The antibody in this study covers a mostly helical face of a MoaD/ThiS family protein from Planctomycetota. That surface mixes hydrophobic side chains with exposed glutamines, serines and a lysine, and a strand at its edge supplies an aspartate.

Target sequence: MKMQDHVKTVLKNDSQPDLGCGTLVVNLFAGLAEVAGTRQIQLDWKSGTAEVLRIQLGQICPSIVKLLSLSAIAIEHEVVDDTMLVCEGAEVNVFPPVSGG

Starting antibody, VH and VL: VH: QVQLVQSGAEVKKPGASVKVSCKASGYTFTIYLIHWVRQAPGQGLEWMGWINPNSGNTNFAQIFQGRVTLTRDTSISTAYMDLNRLKSDDTAVYYCARLDFPFDGGTYSIINVWGAGTTVTVSS VL: DIQMTQSPSSLSASVGDRVTITCQASQDIDTYLNWYQQQPGKAPKLLIYDASSLQTGVPSRFSGSGSGTDFTFTISSLQPEDIGTYYCQQLYGPMTFGGGTKLEIK

Co-folded model of the target and the binder:
């Protein structure tokens, strides 16, 4: 289901859209959360690849772009490559690389 | 090739509204933000906001909140900027832009594409 | 918002001169900084991204350096076609631009 022709003013400072689209809650860990200033980003999302998700996250939260490019995306507790489809409502976790390893 | 084609020049009176369009081609419209930037005559560049064409979500510079509305029509790959309650100091060139961010270790060329601009003149 | 202080606001130089423009951010922005050239009547053109990386097709006489709060843009040997206004732009937070530097050729 996509946003209808009833395009509305979207709330800029809340991550809880009420637009009839699916949502994705993206959990950020460790240095990602620190650089982003939040542990979660909410995204209106129907479907797309993990590559598209990575692009969207970087555009919405530019400060994490460099660390995000090195970070693993896990869907439903499994690390995926960027070609994997991410469906609305999936549990998404993003883990930066471990330093000192 | 990535292109952003904007609507033509507008002349408006104070108190009116203007709607500027920005048609994208050469890429998947819904993936990348569209930014709006204006430039008053002889002045610098001023960021107004962005729209995420995937969701319709927006983010605005504080000075434009309440006066600007950003929308899009994904069926025709077009973004729109509406500015209401126009004042003479809203006279400017209005640009839309797609501004990529490189990933660290990136394998992609930066795509930084601007529309040609839409002149909006607000005069009595 | 992150304020970008760009200097000088204008300068005049001769062909072959080395030109230096600076930007200072009101907070640490890492390397999230671009430099643009805008020629009269045209949209801005990206020259440098990520503080120091040269955009494809941009001549090597253009360079950038810096991180954190202090950034420098340099033209090593000014050419006639380099006339225009130059802007820095931070991308760490909601986008903001420096005030611009108008470059004129003597």

Residues are numbered sequentially along each chain, not by an antibody scheme. All structures here are computed, and every gain or loss in binding is a model's judgment of the interface rather than a measurement. Each variant is built on the current lead and compared with it.

Problem: What does VH N57Y+D100E do to the starting design?

Solution: Predicted affinity is far lower. VH Asn57 only grazes target Val10 and Asp44, and VH Asp100 has no steady partner, yet the variant cannot be placed reliably. Both changes add bulk, but the contacts do not reveal which is responsible.

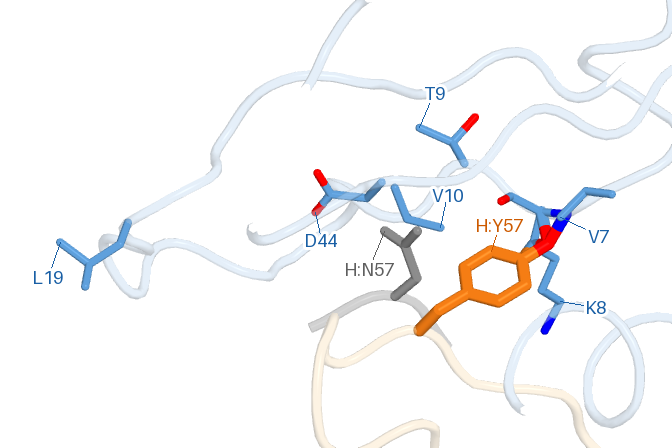
VH N57Y near target Val10, Leu19 and Asp44, with the old side chain gray, the new one orange and target residues blue. These views use one predicted model apiece and draw its polar contacts as dashes; a bond that most other predictions lack is treated as absent in the text.

Problem: How does VH D104G fare in CDR-H3?

Solution: The predicted effect is strongly negative. VH Asp104 just brushes target Ser69, but with glycine there the model finds no convincing complex. So light a contact hardly explains this; glycine may make the loop too flexible.

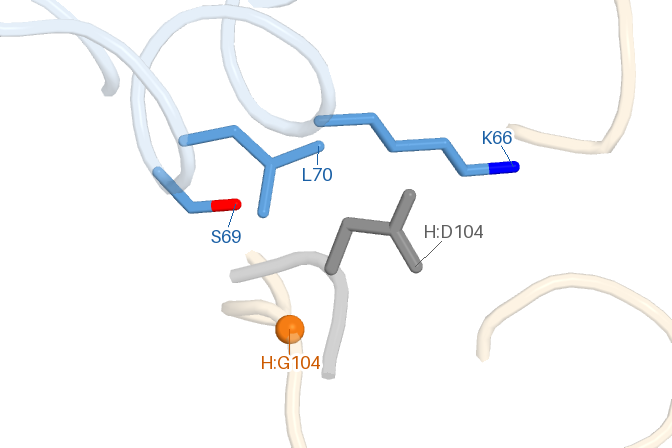
VH D104G with target Lys66, Ser69 and Leu70.

Problem: What follows from VH S55N in CDR-H2?

Solution: Predicted affinity is much higher, and this variant becomes the current lead. VH Ser55 rests against target Asp44. Asparagine keeps that contact and adds a hydrogen bond to the Asp44 backbone, probably because its amide reaches farther than a hydroxyl. Next door, VH Asn54 now settles against target Gln56.

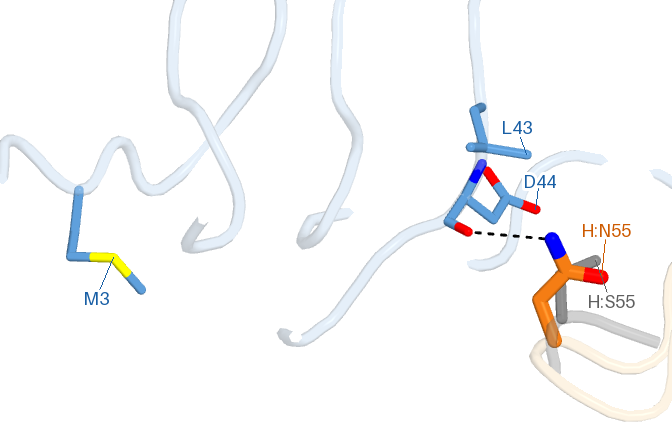
VH S55N beside target Leu43 and Asp44.

Problem: How does CDR-H1 respond to VH I31A+Y32I?

Solution: Predicted affinity falls sharply. Alanine at VH 31 retains the contact with target Val52 and the backbone hydrogen bond to Gln56, but loses Ile55. VH Tyr32 lies against target Ile55 and Gln59, which isoleucine scarcely reaches. New hydrogen bonds from VH Thr30 and Asn54 apparently cannot make up for the thinner coverage of the helix.

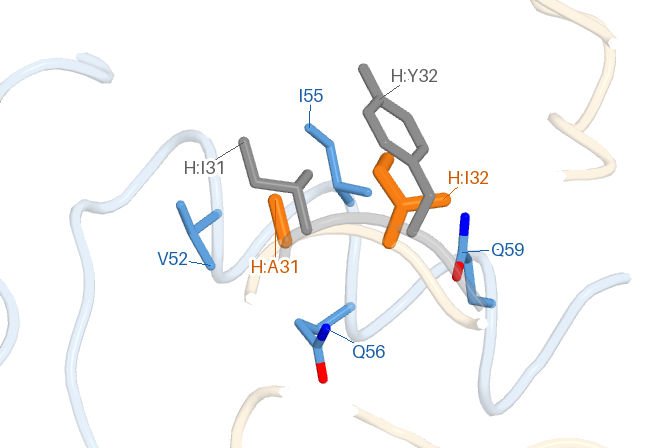
VH I31A+Y32I facing target Val52, Ile55, Gln56 and Gln59.

Problem: Does VH N59G make a difference?

Solution: It has a large negative predicted effect. Neither residue at VH 59 holds a steady contact, and VH Ile31 even gains a backbone hydrogen bond to target Gln59. The contacts leave the loss unexplained.

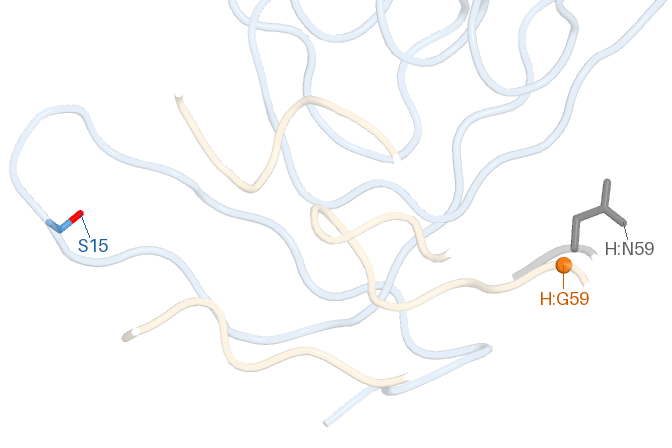
VH N59G shown with target Ser15.

Problem: What happens with VH L33E?

Solution: Predicted affinity drops steeply. VH Leu33 leans on target Gln59 and hydrogen-bonds to it through the backbone, whereas the glutamate variant has no dependable binding mode. Burying a charge in place of a hydrocarbon is plausibly costly here.

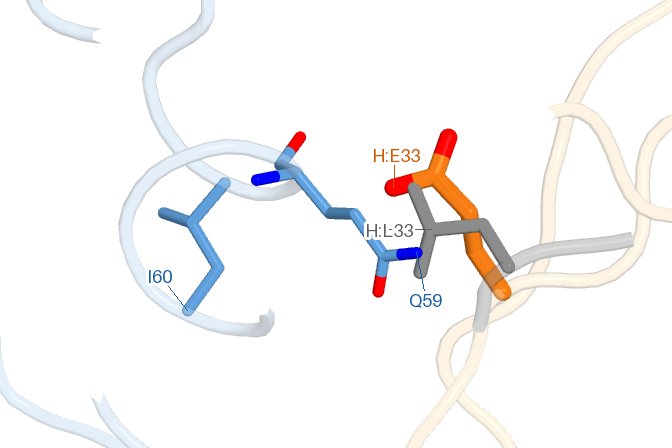
VH L33E next to target Gln59 and Ile60.

Problem: What comes of pairing VH T58I+VL D50T?

Solution: The predicted effect is heavily negative. In the current lead, VH Thr58 hydrogen-bonds to target Ser15, and VL Asp50 forms a salt bridge with target Lys66. The changes remove a hydroxyl and a negative charge, and the docking becomes uncertain. Either loss could matter.

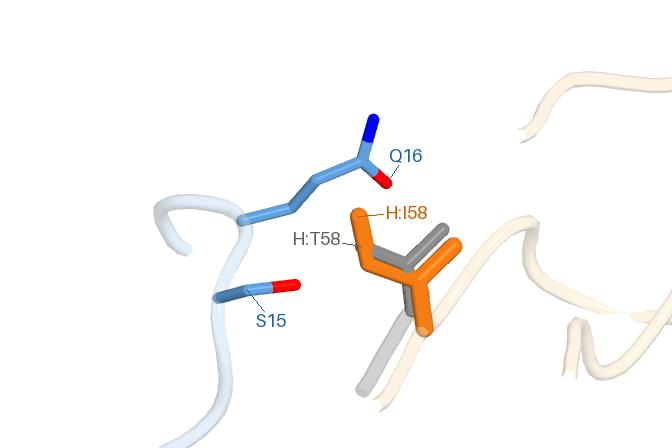
VH T58I near target Ser15 and Gln16, with the variant overlaid on the earlier design's pose.

Problem: Where does VH L33P+N57G leave the design?

Solution: Far below the current lead in predicted affinity. Proline may distort the backbone through which VH Leu33 bonds to target Gln59. Glycine removes the side chain of VH Asn57, which in this lead hydrogen-bonds to target Asp44. No trustworthy complex emerges, and the two effects cannot be separated.

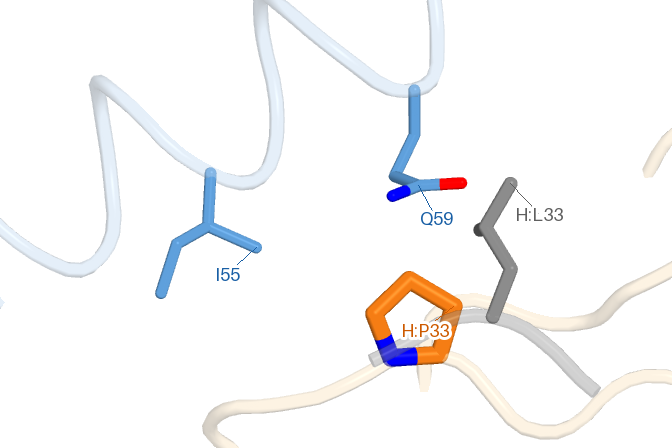
VH L33P with target Ile55 and Gln59.

Problem: What is the effect of VH D100S+VL Y32W?

Solution: Predicted affinity is much lower. VH Asp100 only skims target Gln59, while VL Tyr32 nestles against target Ser63 and Lys66 and hydrogen-bonds to their backbones. The variant's placement is unresolved. Tryptophan is larger and lacks the hydroxyl, making it a reasonable suspect, though the serine may contribute.

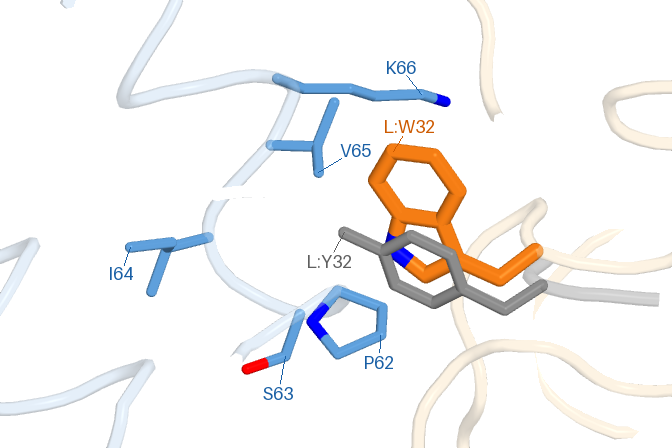
VL Y32W alongside target Ser63, Val65 and Lys66.

Problem: How does VH N54G play out?

Solution: The predicted effect is positive, giving a new current lead. Glycine gives up the contact of VH Asn54 with target Gln56 and only brushes Leu19 and Gly20. The antibody shifts, however, bringing VH Ile31 against target Pro17 and VH Asn55 against Leu19. Losing the side chain may let CDR-H2 sit closer to this target loop.

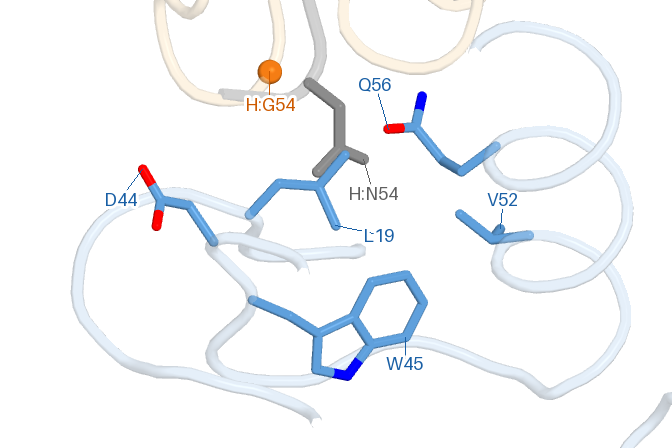
VH N54G among target Leu19, Asp44 and Gln56.

Problem: What about VH N55I?

Solution: Predicted affinity plunges. VH Asn55 touches target Leu19 and Asp44 and bonds to the Asp44 backbone. Isoleucine's side chain cannot make that bond, and the model no longer settles on a pose. Together with the serine comparison, this suggests the position needs a polar group with enough reach.

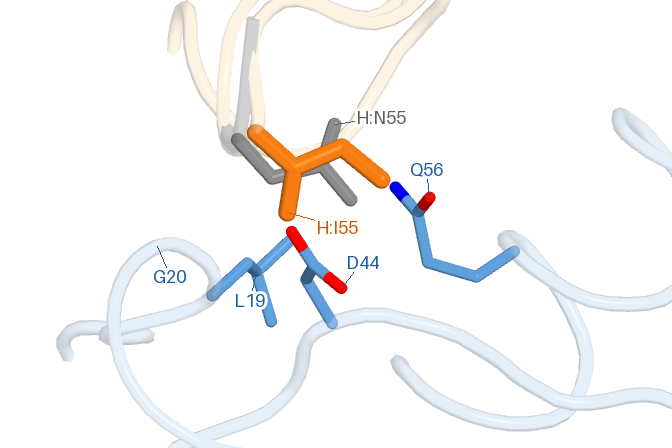
VH N55I near target Leu19, Gly20 and Asp44.

Problem: What does VH N52L bring?

Solution: A large decrease in predicted affinity. Leucine still touches target Gln56 but cannot reproduce the hydrogen bond from VH Asn52. The antibody moves, and VH Ile31, Asn55 and Asn57 lose their links to target Pro17, Leu19 and Asp44, respectively. The original bond may help position the whole loop.

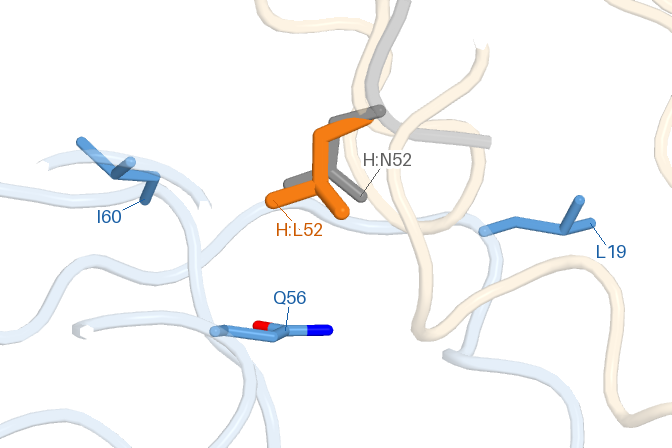
VH N52L with target Leu19, Gln56 and Ile60.

Problem: How does the light chain take VL D30W+D50W?

Solution: The predicted effect is strongly negative. VL Asp30 sits at the fringe of target Lys66, and VL Asp50 makes the salt bridge to it. Two bulky, neutral rings replace those charges, and no reliable complex is found. Lost attraction and crowding are both plausible causes.

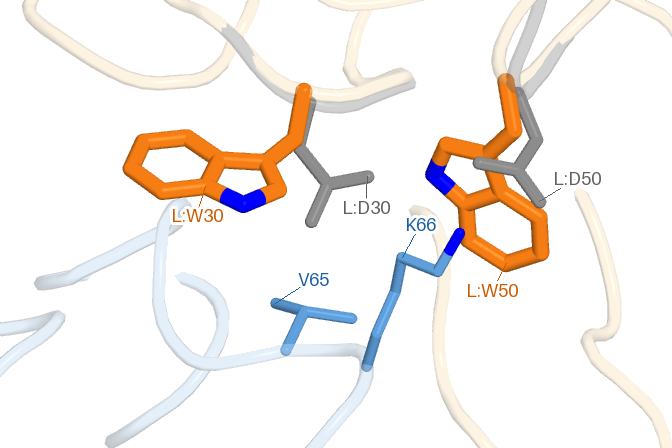
VL D30W+D50W around target Val65 and Lys66, with the variant superposed on the earlier design's pose.

Problem: What does adding a hydroxyl through VH F103Y do?

Solution: Predicted affinity is essentially unchanged, so the current lead stays. In that lead, VH Phe103 only lightly meets target Val65, Lys66 and Ser69. Tyrosine sits more firmly against Ser69 but gains no hydrogen bond, so its hydroxyl seems tolerated without being useful.

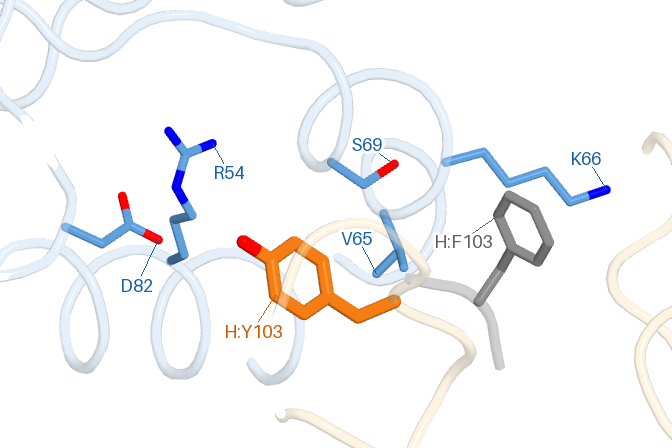
VH F103Y near target Arg54, Val65, Lys66 and Ser69.

Problem: How does the swap between isomers in VH I31L turn out?

Solution: Predicted affinity is far lower. VH Ile31 fits against target Pro17 and Val52, with a backbone hydrogen bond to Gln56. With leucine, the model cannot dock the antibody with any certainty. The two side chains branch at different carbons, so shape seems to matter beyond hydrophobicity.

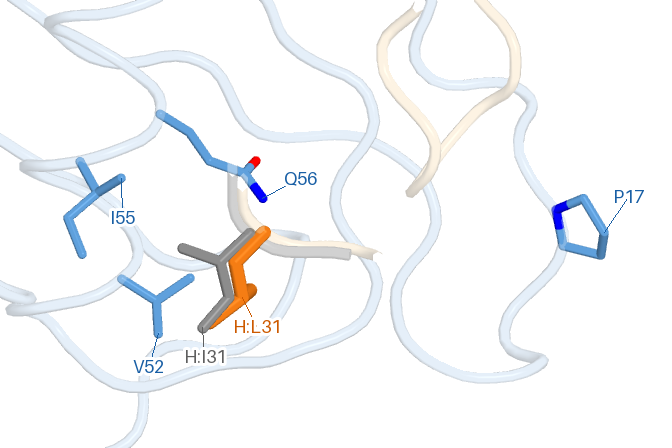
VH I31L facing target Pro17, Val52, Ile55 and Gln56.

Problem: What results from VH L33F+VL S52T?

Solution: Predicted affinity is higher, and both changes are carried forward. VH Phe33 preserves leucine's interactions with target Gln59 and also reaches Ile60, a natural hydrophobic partner for the ring. Backbone hydrogen bonds also appear from VH Ile31 to target Gln59 and from VL Tyr92 to target Ser63. VL 52 has no steady contact before or after, which points toward the phenylalanine, but neither change is tested alone.

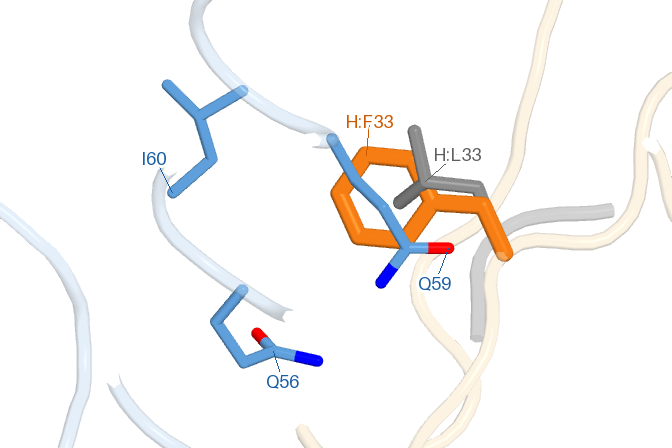
VH L33F beside target Gln56, Gln59 and Ile60.

The best design overall carries VH L33F+N54G+S55N and VL S52T. Its interface is modelled with confidence, and its predicted affinity is far higher than that of the starting antibody.

Final antibody, VH and VL: VH: QVQLVQSGAEVKKPGASVKVSCKASGYTFTIYFIHWVRQAPGQGLEWMGWINPGNGNTNFAQIFQGRVTLTRDTSISTAYMDLNRLKSDDTAVYYCARLDFPFDGGTYSIINVWGAGTTVTVSS VL: DIQMTQSPSSLSASVGDRVTITCQASQDIDTYLNWYQQQPGKAPKLLIYDATSLQTGVPSRFSGSGSGTDFTFTISSLQPEDIGTYYCQQLYGPMTFGGGTKLEIK

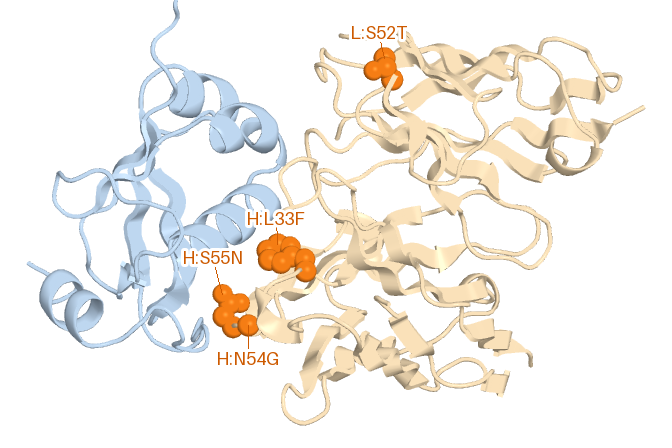
The whole final complex, with the target pale blue, the antibody pale orange and side chains that differ from the start as orange spheres.

What does this target want from a binder? The predictions favor well-fitted hydrophobic and aromatic side chains along its helical face. VH Ile31 and Tyr32 cover target Val52 and Ile55, and VH Phe33 covers Gln59 and Ile60. VH Phe101 spans target Gly58 to Val65, while either phenylalanine or tyrosine at VH 103 serves near Ser69.

Around that core, they favor specific polar partners: VH Asn52 for target Gln56, and VH Asn55 and Asn57 for Asp44, with glycine at VH 54. At the other end, VL Thr31, Tyr32 and a negatively charged Asp50 hold target Lys66, and VL Tyr32 and Tyr92 engage Ser63.

The predictions argue against a charge at VH 33, a differently shaped side chain at VH 31, and hydrophobic replacements for the asparagines at VH 52 and 55. Paired changes also counsel caution about removing VL Asp50 or crowding target Lys66 with tryptophan. Finally, few contacts do not make a position free to change: glycine at VH 59 or 104 sharply lowers predicted affinity.